The starting design is a nanobody that sits against a Rap1a immunity protein domain-containing protein from Pseudoxanthomonas, gripping it with both its loops and its framework. Every structure and binding outcome here is a computational prediction, and none comes from an assay.

The target sequence: MLAAMTVVDGACALTVADYEAQRDSADPEVRIAQGIYLLGLGNGFTYANAALATGGQRPLYCAPPKLALNEDNYRRIIDEALRKAREDGRVRDEEPVELFLLIGLSRTFPCA

The starting nanobody, numbered sequentially along its chain: EVQLVESGGGLVQAGGSLRLSCVASGITSKKTTGAWYRQPPGNERDWVATIGPYGPLYADSVKGRFTVSRDNAKNTLYLQMNSLEPEDTATYYCWDSKNKIWGQGTLVTVSS

Folding the sequences together gives this model.
């Protein structure tokens, strides 16, 4: 069942390479559009995590109460997760960046 | 039982600086996330900053002006507040993720 819980590759998946190209784009509208996507993605994880906790299940990460992360916060979380993963040689450019946001959230807000 | 005690609040002129401290009577860990919140008069408690294993994150309203840090040897969480504005007037609380507890708060008043 764990494999069924992983991020599914699809038309909306954002690769590590795509994420970094958008983040570094000279076009502010590309950066703004990415920010909107990341905010929606991060807030989606927030609500999914709250639903797990409400259902008596172990949350994916343990955020402080009323945490209100913005897109720049999400970018910093992703970037640090990618930096750590690259130190370990565990990043491929085609991997979905959404996974690295979830990894980063769990490292930023550990439960134990 | 862990207790958190905030200090360093007071009256300051706009443009001024204050450094808040939050001393824990128990052990804080690099693996847990510490946070600062503030409650303006008559309003709800708002997130200000966190510091955890991946470093600090800030709310938009304080980024560039406030710096969160911690000294694990002293079990102390800090908030350096620079370029203070009247809207920063609030009771400031620290929060510890491991024990899920609040401090008592320290009042910061910024006069125009």
């Amino acid at each position: 069942m764990l494999a069924a819980m992983t991020v599914v590759d699809g038309a909306c998946a954002l690769t590590v390479a795509d994420y970094e190209a958008q983040r570094d784009s000279a076009d502010p509208e590309v950066r703004i559009a990415q920010g909107i996507y990341l905010l929606g993605l991060g807030n989606g994880f927030t609500y999914a995590n709250a639903a797990l906790a409400t259902g008596g299940q172990r949350p994916l990460y343990c955020a402080p109460p009323k945490l209100a992360l913005n897109e720049d916060n999400y970018r910093r979380i992703i970037d640090e997760a990618l930096r750590k993963a690259r130190e370990d040689g565990r990043v491929r450019d085609e991997e979905p960046v959404e996974l690295f946001l979830l990894i980063g959230l769990s490292r930023t807000f550990p439960c134990a | 039982e862990v207790q958190l005690v905030e200090s360093g609040g007071g009256l300051v002129q706009a443009g001024g600086s204050l450094r808040l401290s939050c001393v824990a009577s128990g052990i804080t860990s690099k693996k847990t996330t510490g946070a600062w919140y503030r409650q303006p008069p008559g309003n709800e408690r708002d997130w200000v900053a966190t510091i955890g294993p991946y470093g600090p994150l800030y709310a938009d309203s304080v980024k560039g002006r406030f710096t969160v840090s911690r000294d694990n040897a002293k079990n102390t969480l800090y908030l350096q507040m620079n370029s203070l504005e009247p809207e920063d007037t609030a009771t400031y609380y620290c929060w510890d993720s491991k024990n899920k507890i609040w401090g008592q708060g320290t009042l910061v008043t910024v006069s125009s």

The nanobody's Tyr37, Trp47, Trp95 and Trp102 lie along a target loop running from Pro64 to Leu69. Its CDR2 meets the target helix bearing Asn73, Arg76 and Ile77, while Thr33 in CDR1 reaches the target's Thr108 and Phe109. Each design below mutates the running best, initially this nanobody.

What happens with glycine in place of Tyr54 and threonine in place of Pro56? The design outperforms the start in silico. The tyrosine lay against the target's Glu80, Ala81, Lys84, Gly104 and Arg107, whereas the glycine makes a backbone-to-backbone hydrogen bond with Arg107. Position 56 loses its backbone bond to the target's Arg76, but the binder's Thr50 and Leu57 now reach the target's Phe109. CDR2 may be settling closer, though neither mutation can take the credit alone. Both carry forward in the new running best.

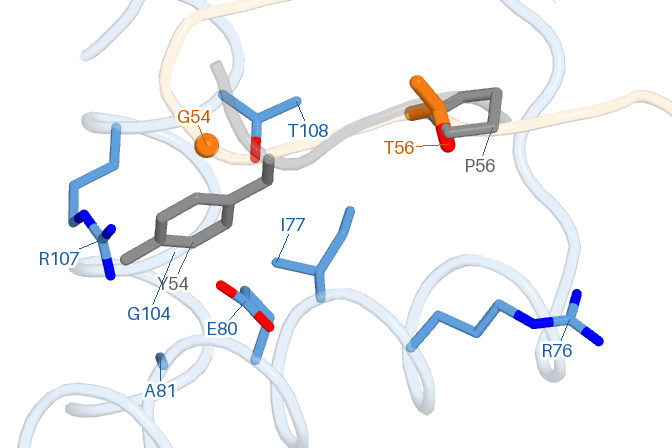
Gly54 and Thr56 near the target's Arg76, Glu80 and Arg107, with old side chains in gray, new ones in orange and target residues in blue. Throughout, dashed lines are the polar contacts of just the one model drawn; the text goes by what most predictions agree on, which may be fewer bonds.

How about glycine in place of Leu57, together with phenylalanine in place of Trp95? This is expected to be a much weaker binder than the running best, and it finds no reliable pose. Leu57 rested on the target's Asn73, Ile77 and Phe109, and Trp95 on its Pro64 and Pro65. Shrinking both probably removes nonpolar surface at two separate patches, but the blame cannot be divided.

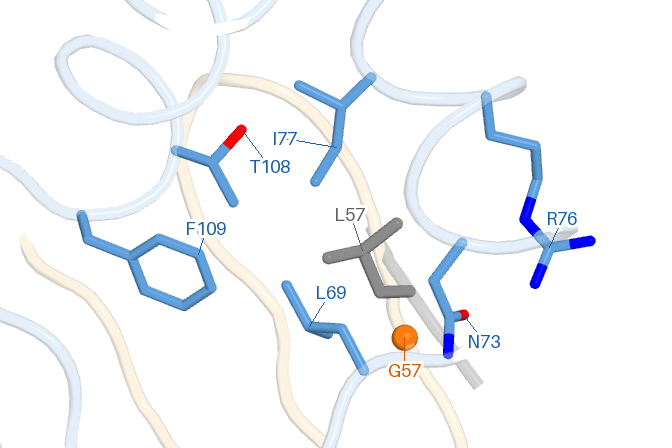
Glycine in place of Leu57, by the target's Asn73, Ile77 and Phe109.

What does leucine in place of Pro53 do? It underperforms badly in silico. The proline sat against the target's Pro110, while the leucine only grazes the target's Arg107. Proline's ring restricts the backbone, so it may help shape CDR2 as well as supplying a contact.

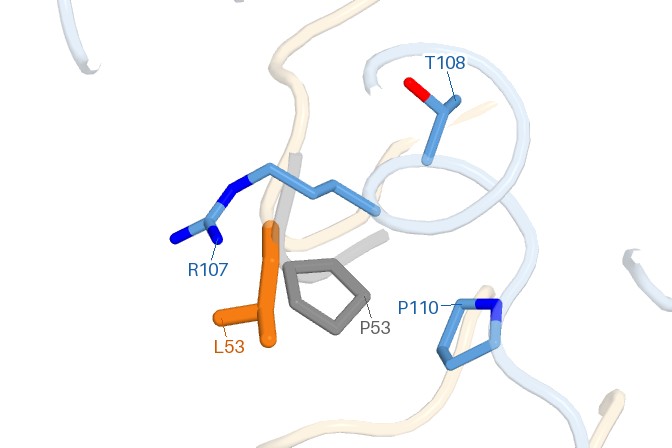
Leucine in place of Pro53, near the target's Arg107 and Pro110.

And alanine in place of Gly52? A far weaker binder is expected. The alanine presses on the target's Thr108, which the glycine merely brushed, but the binder's Thr50, Pro53 and Gly54 lose their contacts with the target's Phe109, Pro110 and Arg107, respectively. One methyl group seems enough to push the loop out of position.

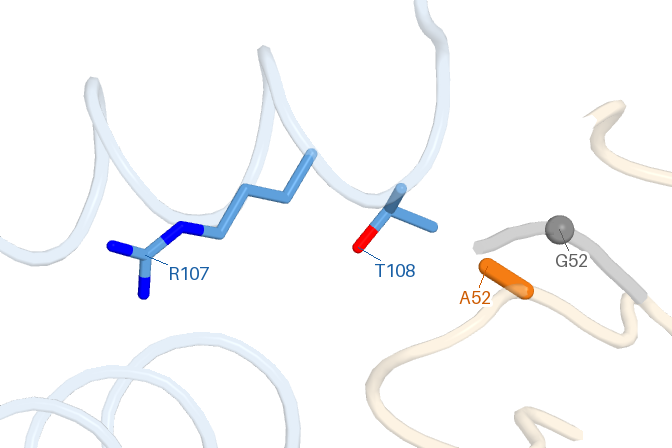
Alanine in place of Gly52, beside the target's Arg107 and Thr108.

Where does phenylalanine in place of Leu57 lead? It performs about the same in silico. The ring keeps leucine's partners and adds the target's Leu69, Arg76 and Thr108, and the binder's Asp46 gains a salt bridge to the target's Lys66. Meanwhile, the binder's Thr33 loses its hold on Thr108 and Phe109, and its Trp47 leaves Leu69. Gains and losses apparently cancel, and leucine stays.

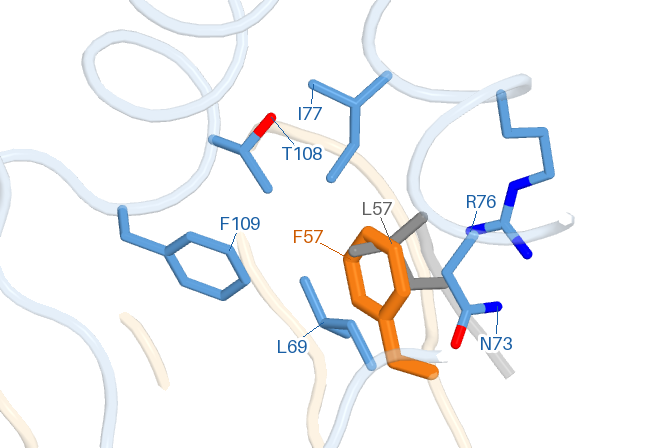
Phenylalanine in place of Leu57, among the target's Leu69, Asn73, Arg76, Ile77, Thr108 and Phe109.

How does leucine in place of Thr33 fare? The design is expected to be a weaker binder. Threonine both touched the target's Phe109 and hydrogen-bonded to the backbone of its Thr108. Leucine keeps Phe109 and reaches the target's Pro64, but has no hydroxyl for that bond. The binder's Gly54 also loses its bond to the target's Arg107, suggesting that the extra bulk disturbs CDR2.

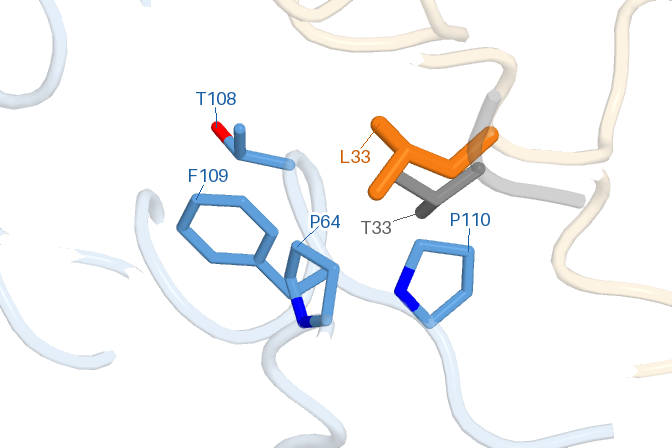
Leucine in place of Thr33, near the target's Pro64, Thr108 and Phe109.

What comes of isoleucine in place of Trp95? In silico it underperforms by a wide margin, with no dependable placement on the target. Tryptophan offered the target's Pro64 and Pro65 a broad aromatic face, a classic partner for proline rings. Isoleucine is also nonpolar, but probably too small and the wrong shape to cover them.

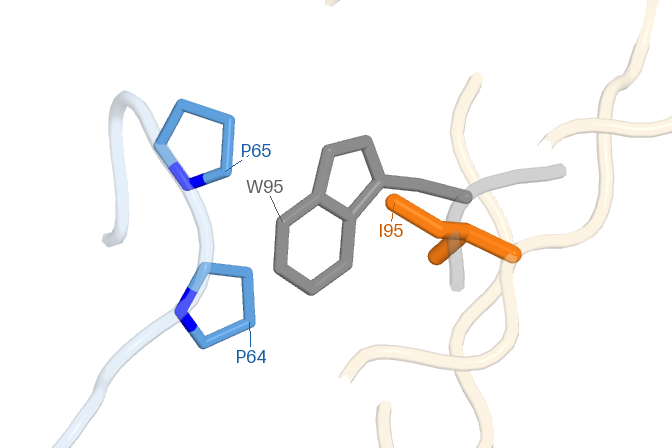
Isoleucine in place of Trp95, with the target's Pro64 and Pro65.

What about leucine in place of Gly54? This design is expected to be a much weaker binder. Leucine touches the target's Glu80, Gly104 and Arg107, as the original tyrosine did, but the backbone bond to Arg107 disappears. The binder's Thr50 and Leu57 also come off the target's Phe109. A side chain here appears to hold CDR2 away from its closer fit.

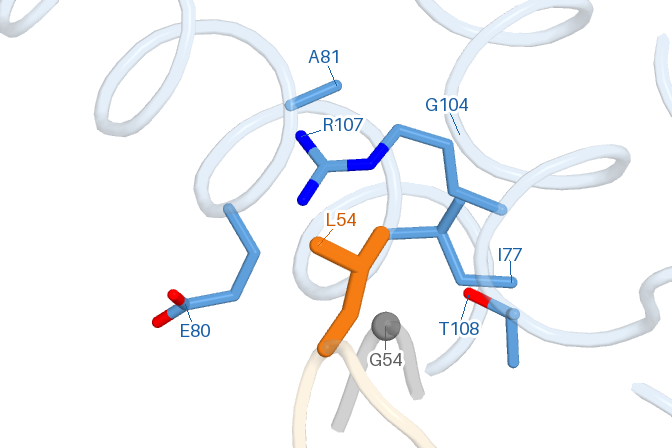
Leucine in place of Gly54, facing the target's Glu80, Gly104 and Arg107.

What is the effect of aspartate in place of Thr33? It underperforms severely in silico, and no convincing pose emerges. Threonine's hydroxyl can donate a hydrogen bond to the backbone of the target's Thr108, whereas a charged aspartate can only accept one. That charge would probably also be uncomfortable against the target's Phe109.

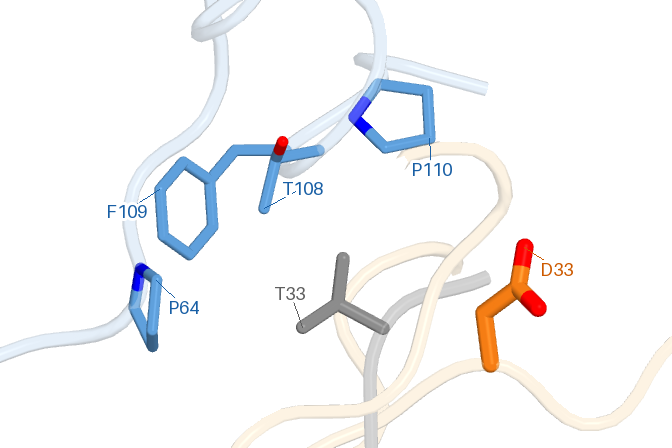
Aspartate in place of Thr33, with the target's Thr108 and Phe109.

How does the design respond to arginine in place of Tyr58? It is expected to be a weaker binder. Either residue bonds to the target's Asn73 through its own backbone, and the binder's Thr56 gains a backbone bond to the target's Arg76. The contacts do not explain the decline.

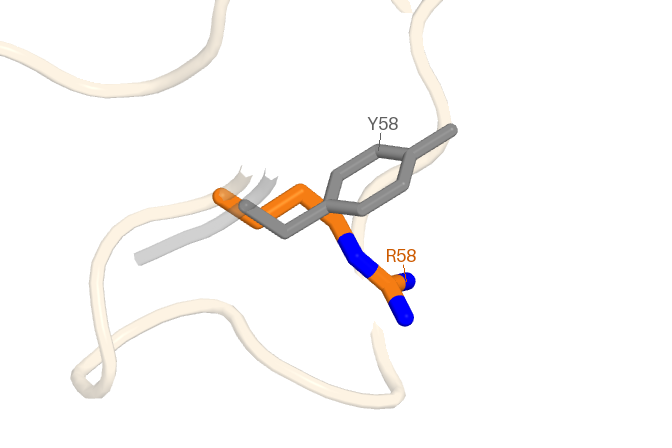
Arginine in place of Tyr58, with no target residue close enough to draw.

What happens with tyrosine in place of Leu57? The design heavily underperforms the running best in silico. Tyrosine retains the target's Asn73, Ile77 and Phe109 and adds its Leu69 and Thr108, so lost packing is not the evident cause. Since phenylalanine was tolerated, the likely problem is the hydroxyl, which may be crowded or buried without a partner.

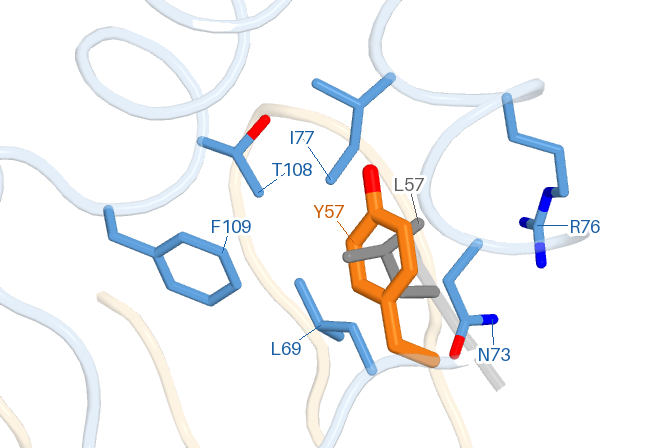
Tyrosine in place of Leu57, among the target's Leu69, Asn73, Ile77, Thr108 and Phe109.

And phenylalanine in place of Gly54? The expectation is a far weaker binder, with no trustworthy pose. The ring plausibly obstructs the approach that let glycine bond to the backbone of the target's Arg107. The starting design did accommodate tyrosine here, but it also had Pro56, so the surrounding loop may matter.

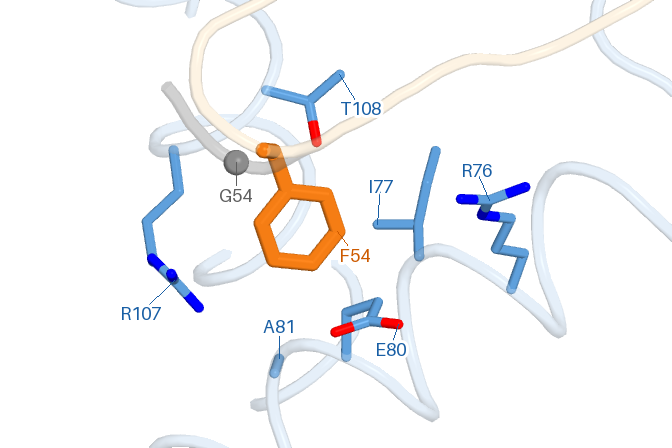
Phenylalanine in place of Gly54, with the target's Glu80, Ala81 and Arg107.

What do valine in place of Lys31 and isoleucine in place of Thr33 do together? The pair underperforms sharply in silico. Lys31 only skimmed the target's Pro110, while Thr33 held its Thr108 and Phe109, and neither replacement keeps a steady contact. Losing threonine's hydroxyl fits the other results at position 33, although valine may contribute too.

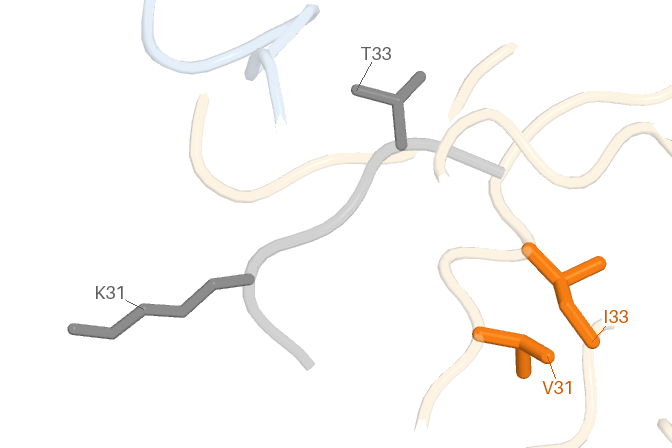
Valine in place of Lys31 and isoleucine in place of Thr33, with the old binder laid onto the new pose and no target residue near enough to draw.

How does asparagine in place of Pro53 turn out? It is expected to be a much weaker binder. Like leucine, it gives up the target's Pro110 for a glancing touch on Arg107, and the binder's Thr50 leaves the target's Phe109. With polar and nonpolar replacements faring alike, proline's shape looks like the important feature.

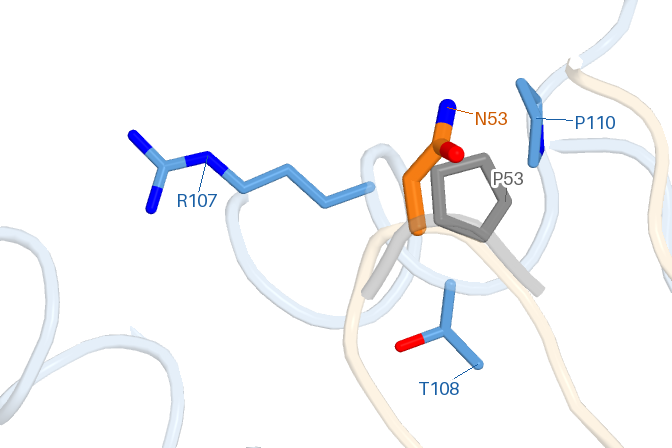
Asparagine in place of Pro53, near the target's Arg107 and Pro110.

What follows from asparagine in place of Ser97? This design outperforms the running best in silico. Serine, in CDR3, had no lasting contact, but asparagine hydrogen-bonds to the backbone of the target's Cys62 and rests against its Pro64. The longer polar side chain seems to bridge a gap. The binder's Thr56 also gains bonds to the target's Arg76, and Asn97 joins the running best.

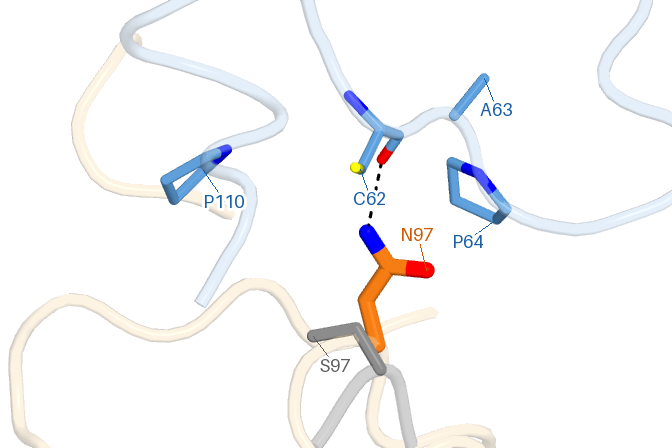
Asparagine in place of Ser97, beside the target's Cys62 and Pro64.

What does leucine in place of Gly55 bring? It is expected to be a stronger binder than the Asn97 design. Glycine made no steady contact, while leucine lies against the target's Ile77 and Glu80. Covering this stretch of helix apparently outweighs two losses: a bond from the binder's Thr56 to the target's Arg76, and its Leu57's contact with the target's Phe109. The mutation is kept.

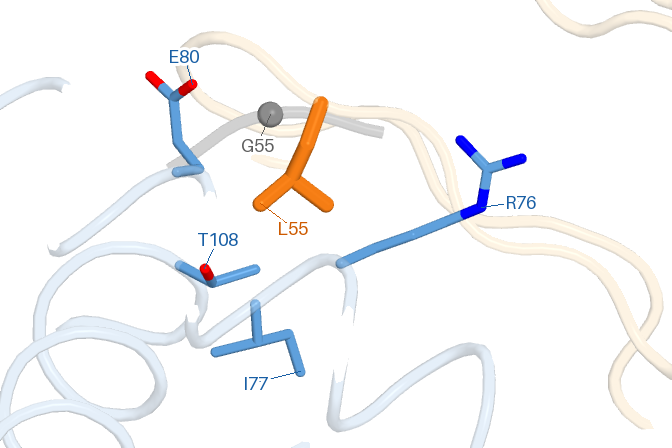
Leucine in place of Gly55, against the target's Ile77 and Glu80.

The best design overall therefore combines Gly54, Leu55, Thr56 and Asn97. It far outperforms the start in silico, and its interface is predicted with confidence.

Its sequence: EVQLVESGGGLVQAGGSLRLSCVASGITSKKTTGAWYRQPPGNERDWVATIGPGLTLYADSVKGRFTVSRDNAKNTLYLQMNSLEPEDTATYYCWDNKNKIWGQGTLVTVSS

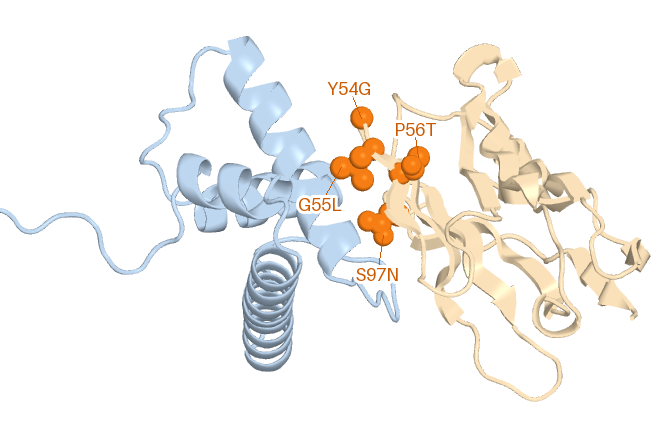
The whole final complex, with the target in pale blue, the binder in pale orange and side chains that differ from the start as orange spheres.

For this target, the predictions favor a broad aromatic face over its Pro64 and Pro65, supplied by the binder's Trp95 alongside Tyr37 and Trp102. They favor small polar side chains that reach the target's backbone: Thr33 to Thr108, and Asn97 to Cys62. Around the target's Ile77 they favor nonpolar packing, with leucine at binder position 55 and leucine or phenylalanine at 57. The framework contacts, untested by mutation, pair the binder's Trp47 with the target's Leu67 to Leu69, its Glu44 with Lys66, its Asp60 with Asn70 and its Lys63 with Asp72.

Beside the target's Arg107 to Pro110, the predictions favor a compact binder turn of Gly52, Pro53 and Gly54. They argue against added bulk in that turn, a larger or charged residue at 33, tyrosine at 57, arginine at 58 and a smaller side chain at 95. Extra contacts appear to help most when they leave the neighboring residues' fit largely intact.